The target is a DUF4440 domain-containing protein from Nocardia.

Target sequence: MSADEARLLELLDAQTAAWAAGDGVAFAATFTEDADFVSVIGEFVRGRARLAEVMQQGFDGFMKGTRLSSPRETTIRFPAPDVAVLVTNGVCVLRDGANTCRSEDLSIQTRTAVRVNGQWLFTSFQNTRIRSAP

Starting nanobody (VHH) sequence: QVQLVESGGGLVQAGGSLRLSCAASGFISGISFSGWYRQAPGKQRELVAAIYKDGSKKYADFVEGRFTISRGNAKNTVYLQMNSLSVEDTAVYYCATLFEIGPDEYILYWGQGTQVTVSS

The predicted pose of the binder on its target:
Amino acid sequence: MSADEARLLELLDAQTAAWAAGDGVAFAATFTEDADFVSVIGEFVRGRARLAEVMQQGFDGFMKGTRLSSPRETTIRFPAPDVAVLVTNGVCVLRDGANTCRSEDLSIQTRTAVRVNGQWLFTSFQNTRIRSAP
Amino acid sequence: QVQLVESGGGLVQAGGSLRLSCAASGFISGISFSGWYRQAPGKQRELVAAIYKDGSKKYADFVEGRFTISRGNAKNTVYLQMNSLSVEDTAVYYCATLFEIGPDEYILYWGQGTQVTVSS
């Protein structure tokens, strides 16, 4: 019987698999209906339905053929029994068959997950590009 | 600080076997999940097998009964026995372990990977 933290790792894996498949609906299905998604450029996408459309447009265009890297580090915290906060550090979008991230492409991401009717889903996402200190 | 070190990879002919090992150092207790992943060039990293704290196991469909995940007696080592290998199994194999680092807090560590190459 899988523990909640294992379920959350599976949810992350489902998200990266959907990206590699270029499947906007499957990607958005990892989120709650009312989820908030904030991209690395500050684009704010509200709701699963809109997120599926936006992601599909990207997968059909400028994100075609890309994959998500595995994060260098993933942490999971449970501030309440039905609430989790995940941080994935050292991730990037991999292009042109690459298997490793360039340092300038690295990001750190925060997700909040909630358990509703026994199922974990992400309800927020924010992506930050890692920059060198001045 | 935890390090995961994989070993046991190498070159093997199709139909052959390899046993991969993943040893954790620095932090031994509080393991919630241990797993083996693989990544072929240009492909997405994918789960191969997992073993959970309660001893239950999960295998990817492509394993088709050929691989077995297990845990060493001291629980700081996880093994992947790989039998009946085919060319499609060629990849870098990574171990990953999810550690409990405090009440309701977890961190996932990855190993550096070990190459498995299956020749026809």

All structures and effects described here are computed predictions, and none has been measured in a laboratory.

## Candidate 1

K58D/L108S is predicted to be severely damaging relative to the starting design, which remains the template, or best design so far. In the binder, Lys58 of CDR2 forms a salt bridge with target Glu10, while Leu108 of CDR3 touches target Leu9 and pairs backbones with target Thr74. The candidate has no reliable pose. Charge repulsion at Glu10 and lost hydrophobic packing are both plausible causes.

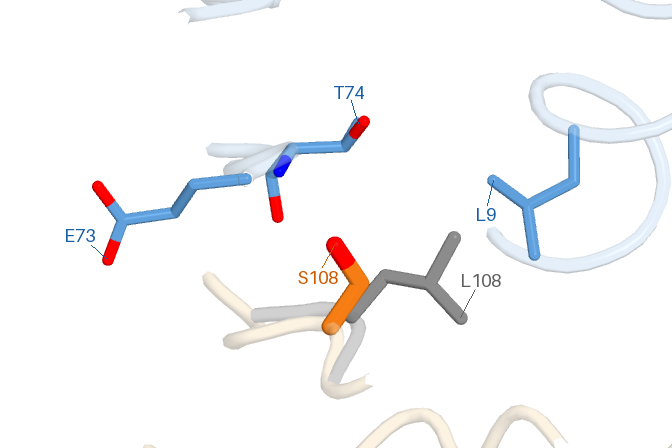
L108S overlaid on the template's pose, with the old side chain gray, the new one orange and target Leu9, Glu73 and Thr74 blue. Only one of the repeated predictions is pictured each time, with dashes for its possible hydrogen bonds; the description keeps to bonds found in a majority of the models.

## Candidate 2

S32H/D54L/L98V greatly underperforms in silico. In the template, Ser32 of CDR1 hydrogen-bonds to target Glu5, Leu98 of CDR3 rests against target Glu5 and Leu9, and Asp54 of CDR2 only grazes target Met1. Histidine may crowd the site and valine may fall short, but no dependable complex emerges to show either.

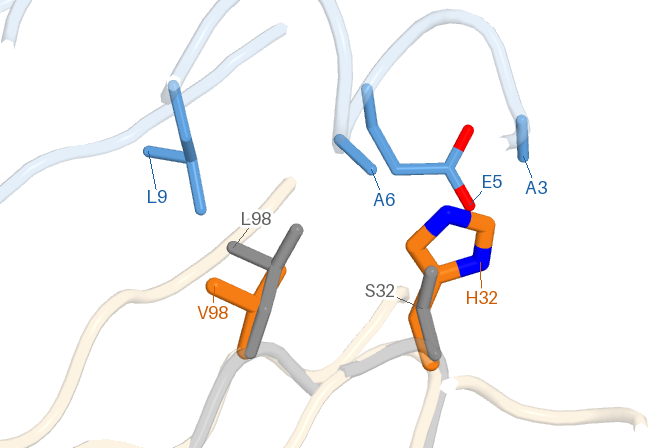
S32H and L98V overlaid on the template's pose, near target Glu5, Ala6 and Leu9.

## Candidate 3

The predicted effect of I107R is positive, and the candidate becomes the template. Ile107 of CDR3 lies against target Glu73 and Thr75, whereas arginine keeps only Thr75. Elsewhere, binder Tyr52 gains a contact with target Ser2. A positive charge may suit the neighborhood of Glu73, although no salt bridge is modelled.

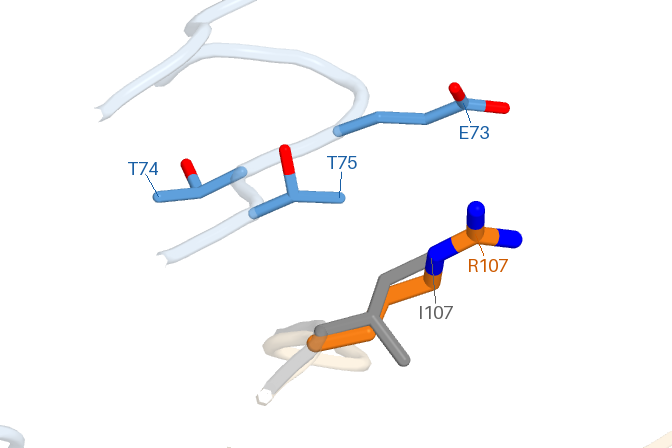
I107R beside target Glu73, Thr74 and Thr75.

## Candidate 4

Y52K/Y106T is expected to hurt badly. Tyr52 of CDR2 contacts target Ser2 and Ala6 and hydrogen-bonds to target Glu10. Tyr106 of CDR3 lies against target Glu5 and Phe78 and pairs backbones with target Ile76. With both rings gone the binder cannot be placed reliably, and the two losses cannot be weighed separately.

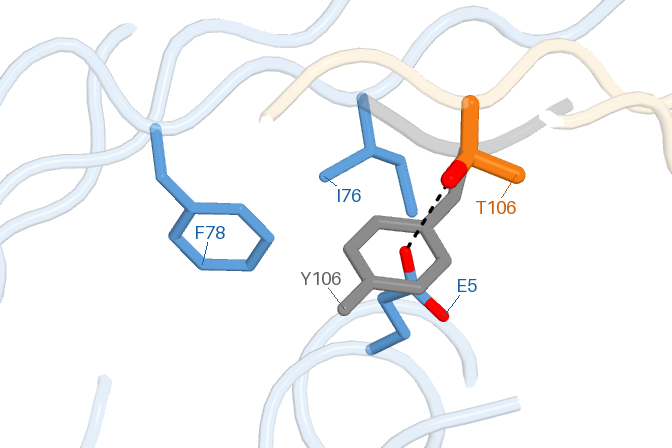
Y106T with target Glu5, Ile76 and Phe78.

## Candidate 5

D104N/E105L outperforms the template in silico, and both CDR3 mutations are carried forward. Asn104 retains the aspartate's backbone hydrogen bond and packing with target Phe78. Glu105 only brushes target Ile76 and Arg77, while Leu105 settles against Arg77. The arginine's long aliphatic stem may offer a better partner here than its charge does.

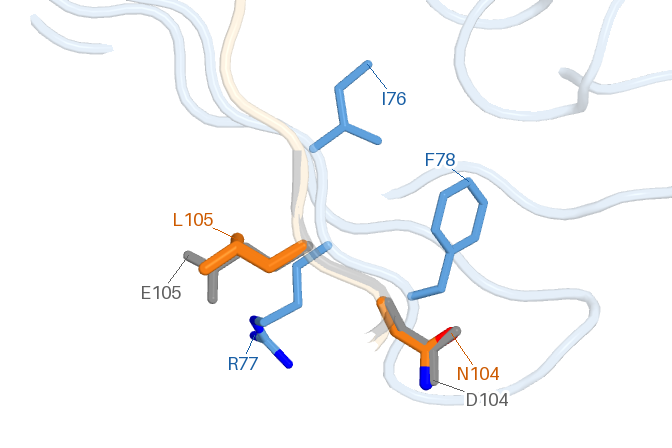
D104N and E105L along target Ile76, Arg77 and Phe78.

## Candidate 6

F33I/Y52L/F99I is predicted to be advantageous, and all three mutations enter the template. In CDR1, Phe33 contacts target Ala6 and Leu9, whereas Ile33 contacts Glu5 and Ala6. Binder Leu52 keeps Ala6 but gives up target Ser2 and the hydrogen bond to target Glu10. Position 99 of CDR3 makes no lasting contact with either side chain, and binder Leu98 and Leu108 both lose Leu9. Smaller side chains may seat better on the target helix, but the contacts alone do not explain the gain.

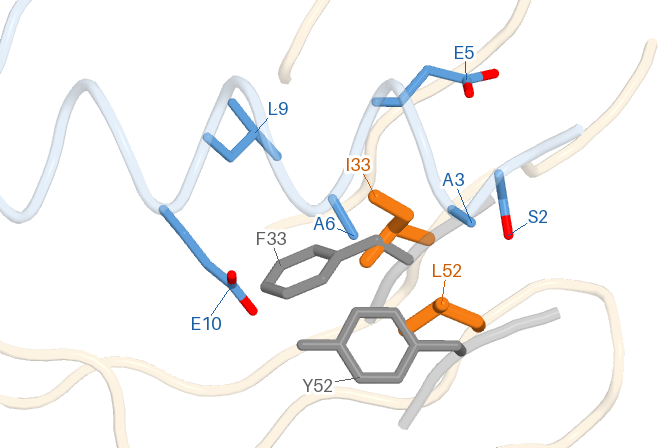
Y52L and F33I facing target Ser2, Glu5, Ala6, Leu9 and Glu10.

## Candidate 7

For S32Y/K58Y/N104L, the predicted effect is strongly negative. The template's Ser32 hydrogen-bonds to target Ser2 and Glu5, its Lys58 forms the salt bridge with target Glu10, and its Asn104 engages target Phe78. No trustworthy pose is found. Losing polar partners for both glutamates is a possible cause, though no mutation is isolated.

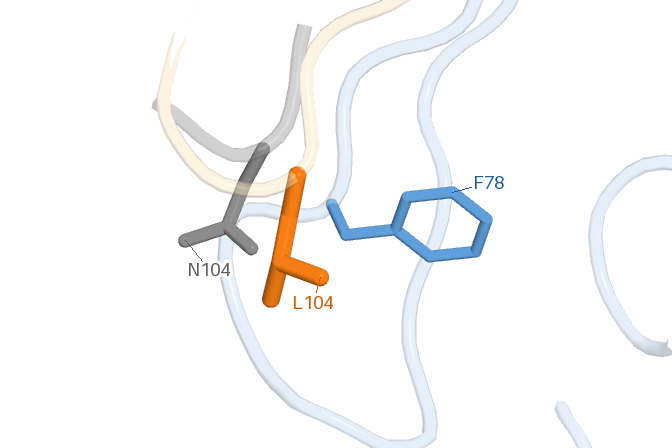
N104L overlaid on the template's pose, next to target Phe78.

## Candidate 8

The reversion N104D is predicted to be tolerated, performing about as well as the template, which keeps asparagine. Both residues make the same backbone bond and packing with target Phe78, and binder Leu98 adds a contact with target Ile76. This suggests that E105L supplies the gain in candidate 5.

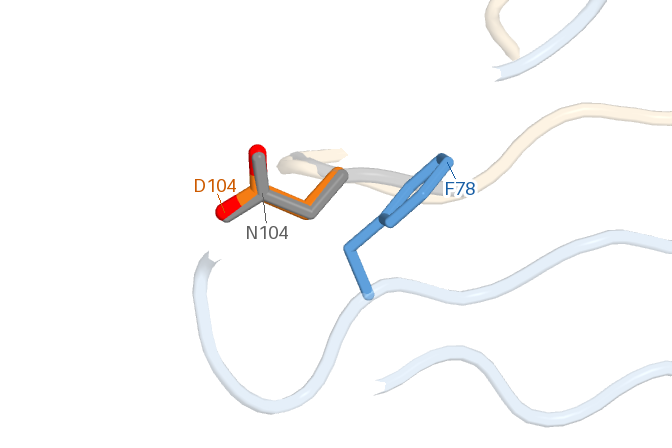
N104D next to target Phe78.

## Candidate 9

L108I underperforms in silico. Isoleucine preserves the leucine's backbone bond and packing with target Thr74 and also reaches target Leu9, but Tyr37 of the binder framework loses its packing against target Asp13. The different side-chain shape may alter how the binder sits, offsetting the added contact.

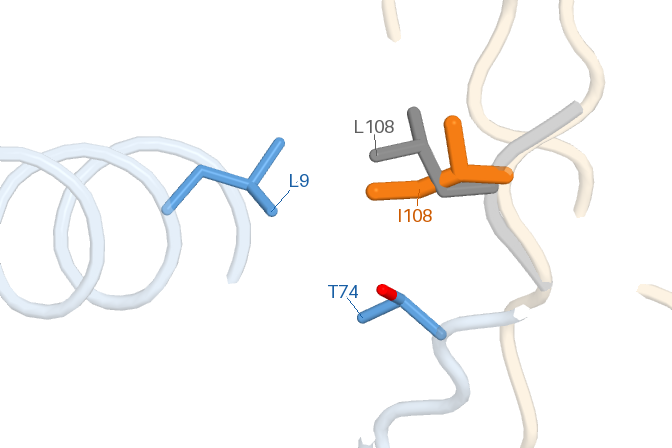
L108I with target Leu9 and Thr74.

## Candidate 10

S32M/Y106R/L108D is predicted to be highly damaging. It replaces both binder side chains that hydrogen-bond to target Glu5, removes the ring lying on target Phe78, and puts a charge where leucine meets target Thr74. Any of these could contribute, and the candidate yields no reliable complex to inspect.

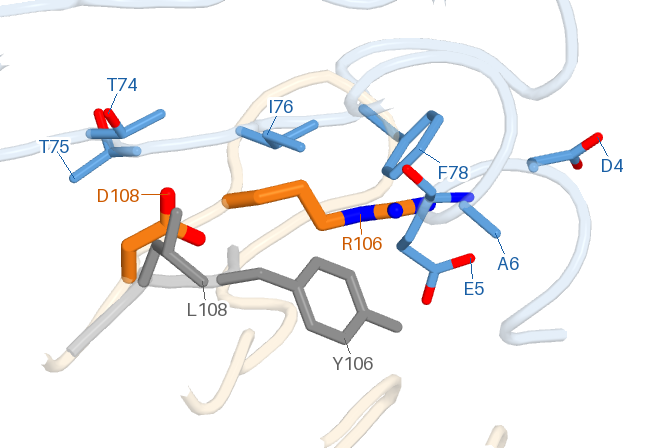
Y106R and L108D overlaid on the template's pose, near target Glu5, Thr74, Ile76 and Phe78.

## Candidate 11

I28T/R107Y is expected to hurt considerably. Ile28 of CDR1 has no persistent contact with the target, whereas binder Arg107 lies against target Thr75. That makes R107Y the likelier cause, although the candidate's pose is uncertain and Ile28 could help shape its own loop.

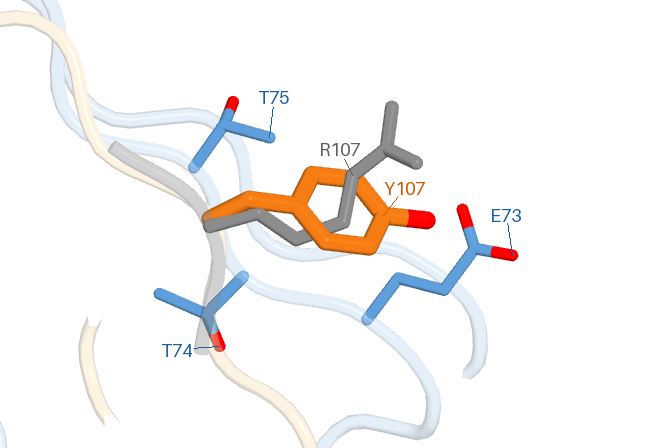
R107Y overlaid on the template's pose, beside target Glu73, Thr74 and Thr75.

## Candidate 12

S32V/N104D underperforms by a wide margin in silico. Binder Val32 loses the serine's hydrogen bonds to target Ser2 and Glu5, and the pose shifts, while Asp104 still holds target Phe78. Because N104D alone is tolerated, S32V is the probable cause. Valine has no hydroxyl to offer the Glu5 carboxylate.

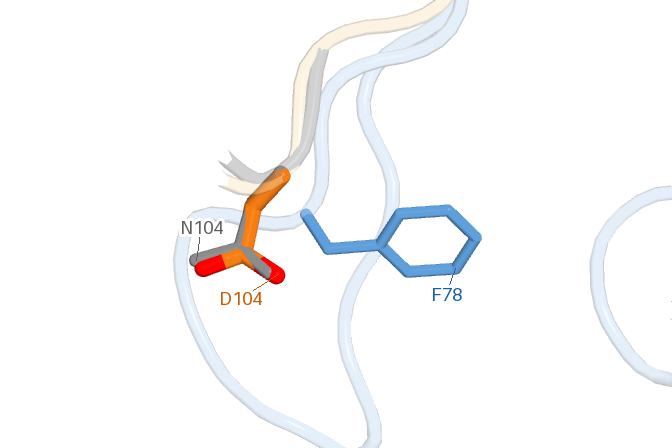
N104D shown with target Phe78.

## Candidate 13

A large negative effect is predicted for L52I/N104D/Y106D. Binder residue 52 moves from target Ala6 to Ser2 and Ala3, and residue 104 loses its backbone bond to target Phe78, keeping only glancing contacts. Binder Asp106 still pairs backbones with target Ile76, but it loses Phe78 and brings a negative charge close to target Glu5. Repulsion in place of the tyrosine's hydrogen bond probably contributes, though L52I may too.

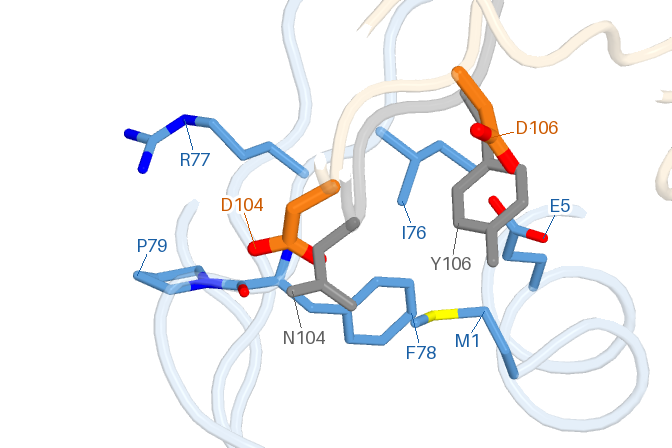
Y106D and N104D near target Glu5, Ile76, Arg77 and Phe78.

## Candidate 14

I33V is expected to make little difference, and the template keeps isoleucine. Where Ile33 rests on target Glu5 and Ala6, valine only skims Ala6 and Leu9. Binder Leu98 and Leu108 regain target Leu9, which may compensate.

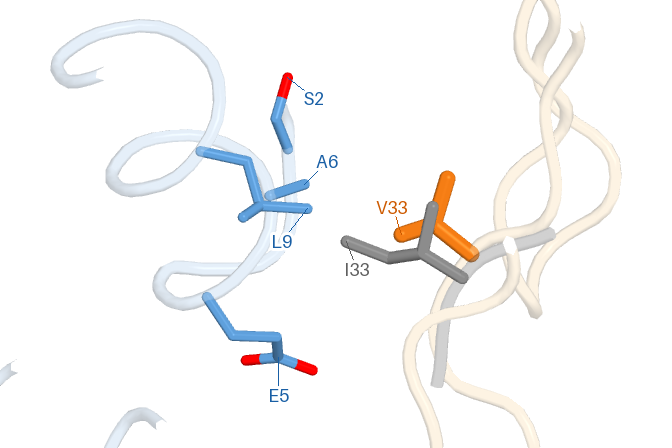
I33V facing target Ser2, Glu5, Ala6 and Leu9.

## Candidate 15

L52Y/N104G is predicted to be very damaging. Binder Tyr52 touches target Ala6 as leucine does, without recovering its earlier hydrogen bond to target Glu10. Binder Gly104 keeps the backbone bond to target Phe78 but loses the packing, while Leu98 and Leu108 pick up target Leu9. Glycine may loosen CDR3, or tyrosine may fit poorly in this template.

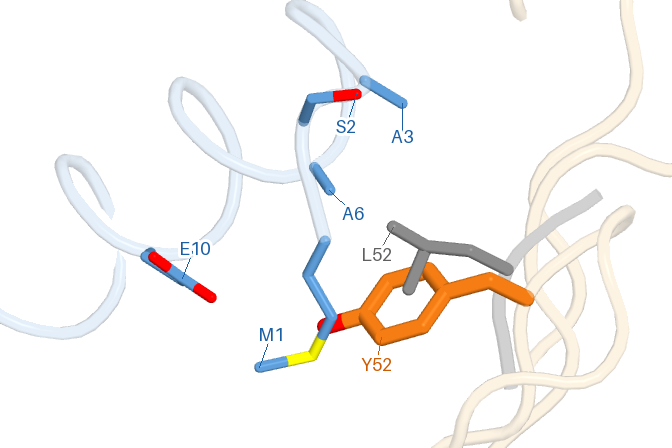
L52Y near target Ser2, Ala3, Ala6 and Glu10.

## Candidate 16

L108V falls far short of the template in silico. Valine maintains the backbone bond and packing with target Thr74, yet binder Tyr37 no longer packs against target Asp13, nor binder Leu52 against target Ala6. As with isoleucine, a conservative mutation here appears to disturb the fit elsewhere.

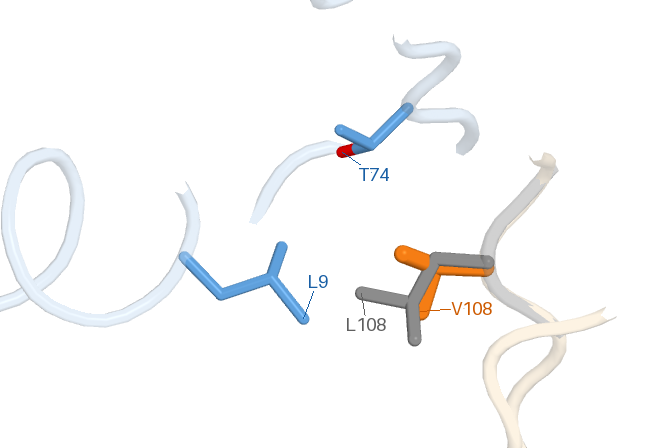
L108V with target Leu9 and Thr74.

## Candidate 17

The predicted effect of S29D/R107Y is sharply negative. Ser29 of CDR1 makes no stable target contact, binder Arg107 lies on target Thr75, and the candidate has no dependable pose. The parallel with candidate 11 points to R107Y, although it is not tested alone.

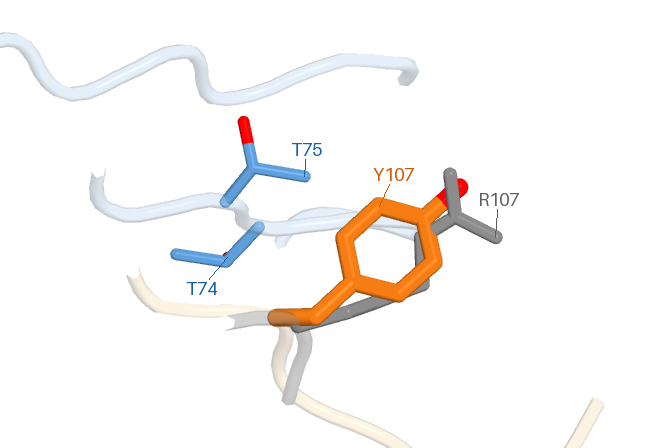
R107Y overlaid on the template's pose, beside target Thr74 and Thr75.

## Candidate 18

L52N/L108H is expected to hurt. Binder Asn52 only grazes target Ala6, where leucine packs. Binder His108 keeps the backbone bond to target Thr74 but moves its packing to target Leu9. Among other changes, binder Trp110 gains a hydrogen bond to the backbone of target Pro71, binder Gln44 loses one to target Leu68, and binder Ile33 and Tyr37 lose their packing on target Glu5 and Asp13. The rearrangement cannot be assigned to either mutation.

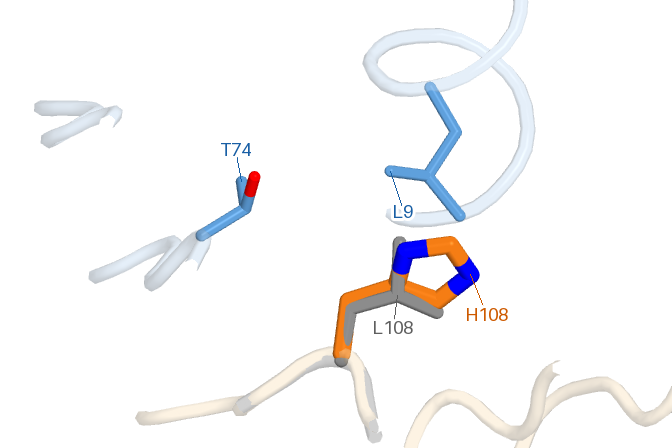
L108H with target Leu9 and Thr74.

## Final design and target preferences

The best design is candidate 6, which carries F33I/Y52L/F99I/D104N/E105L/I107R. It greatly outperforms the starting design in silico, and its interface is predicted with confidence.

Final sequence: QVQLVESGGGLVQAGGSLRLSCAASGFISGISISGWYRQAPGKQRELVAAILKDGSKKYADFVEGRFTISRGNAKNTVYLQMNSLSVEDTAVYYCATLIEIGPNLYRLYWGQGTQVTVSS

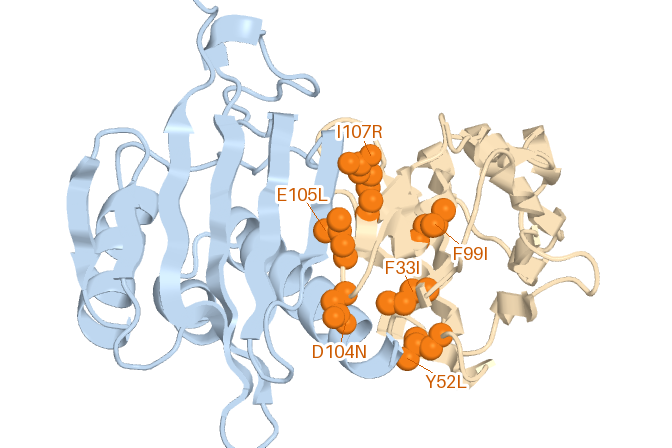
The whole final complex, with the target pale blue, the binder pale orange and the side chains that differ from the start as orange spheres.

The predictions favor a CDR3 that runs along the target strand, with binder residues 104, 106 and 108 pairing backbones with target Phe78, Ile76 and Thr74. The preferred side chains are asparagine or aspartate at 104, leucine at 105, tyrosine at 106, arginine at 107 and leucine at 108.

Against the target helix, they favor a small hydrogen-bonding serine at binder position 32 for Glu5 and a positive lysine at 58 for Glu10. Aliphatic residues suit the surface near target Ala6, with isoleucine or valine at 33 and leucine at 52. Support for the choices at 52, 58 and 106 comes only from combined mutations. The unchanged framework adds hydrogen bonds from Tyr37 to target Asp13 and from residues 42 to 45 to target Arg67, Leu68, Ser70 and Asn99.

The predictions disfavor replacing binder Leu108, even with isoleucine or valine. With less certainty, they also disfavor larger residues at 32, tyrosine at 107, glycine or leucine at 104, and acidic residues at 58 or 106, where they would face the target's glutamates.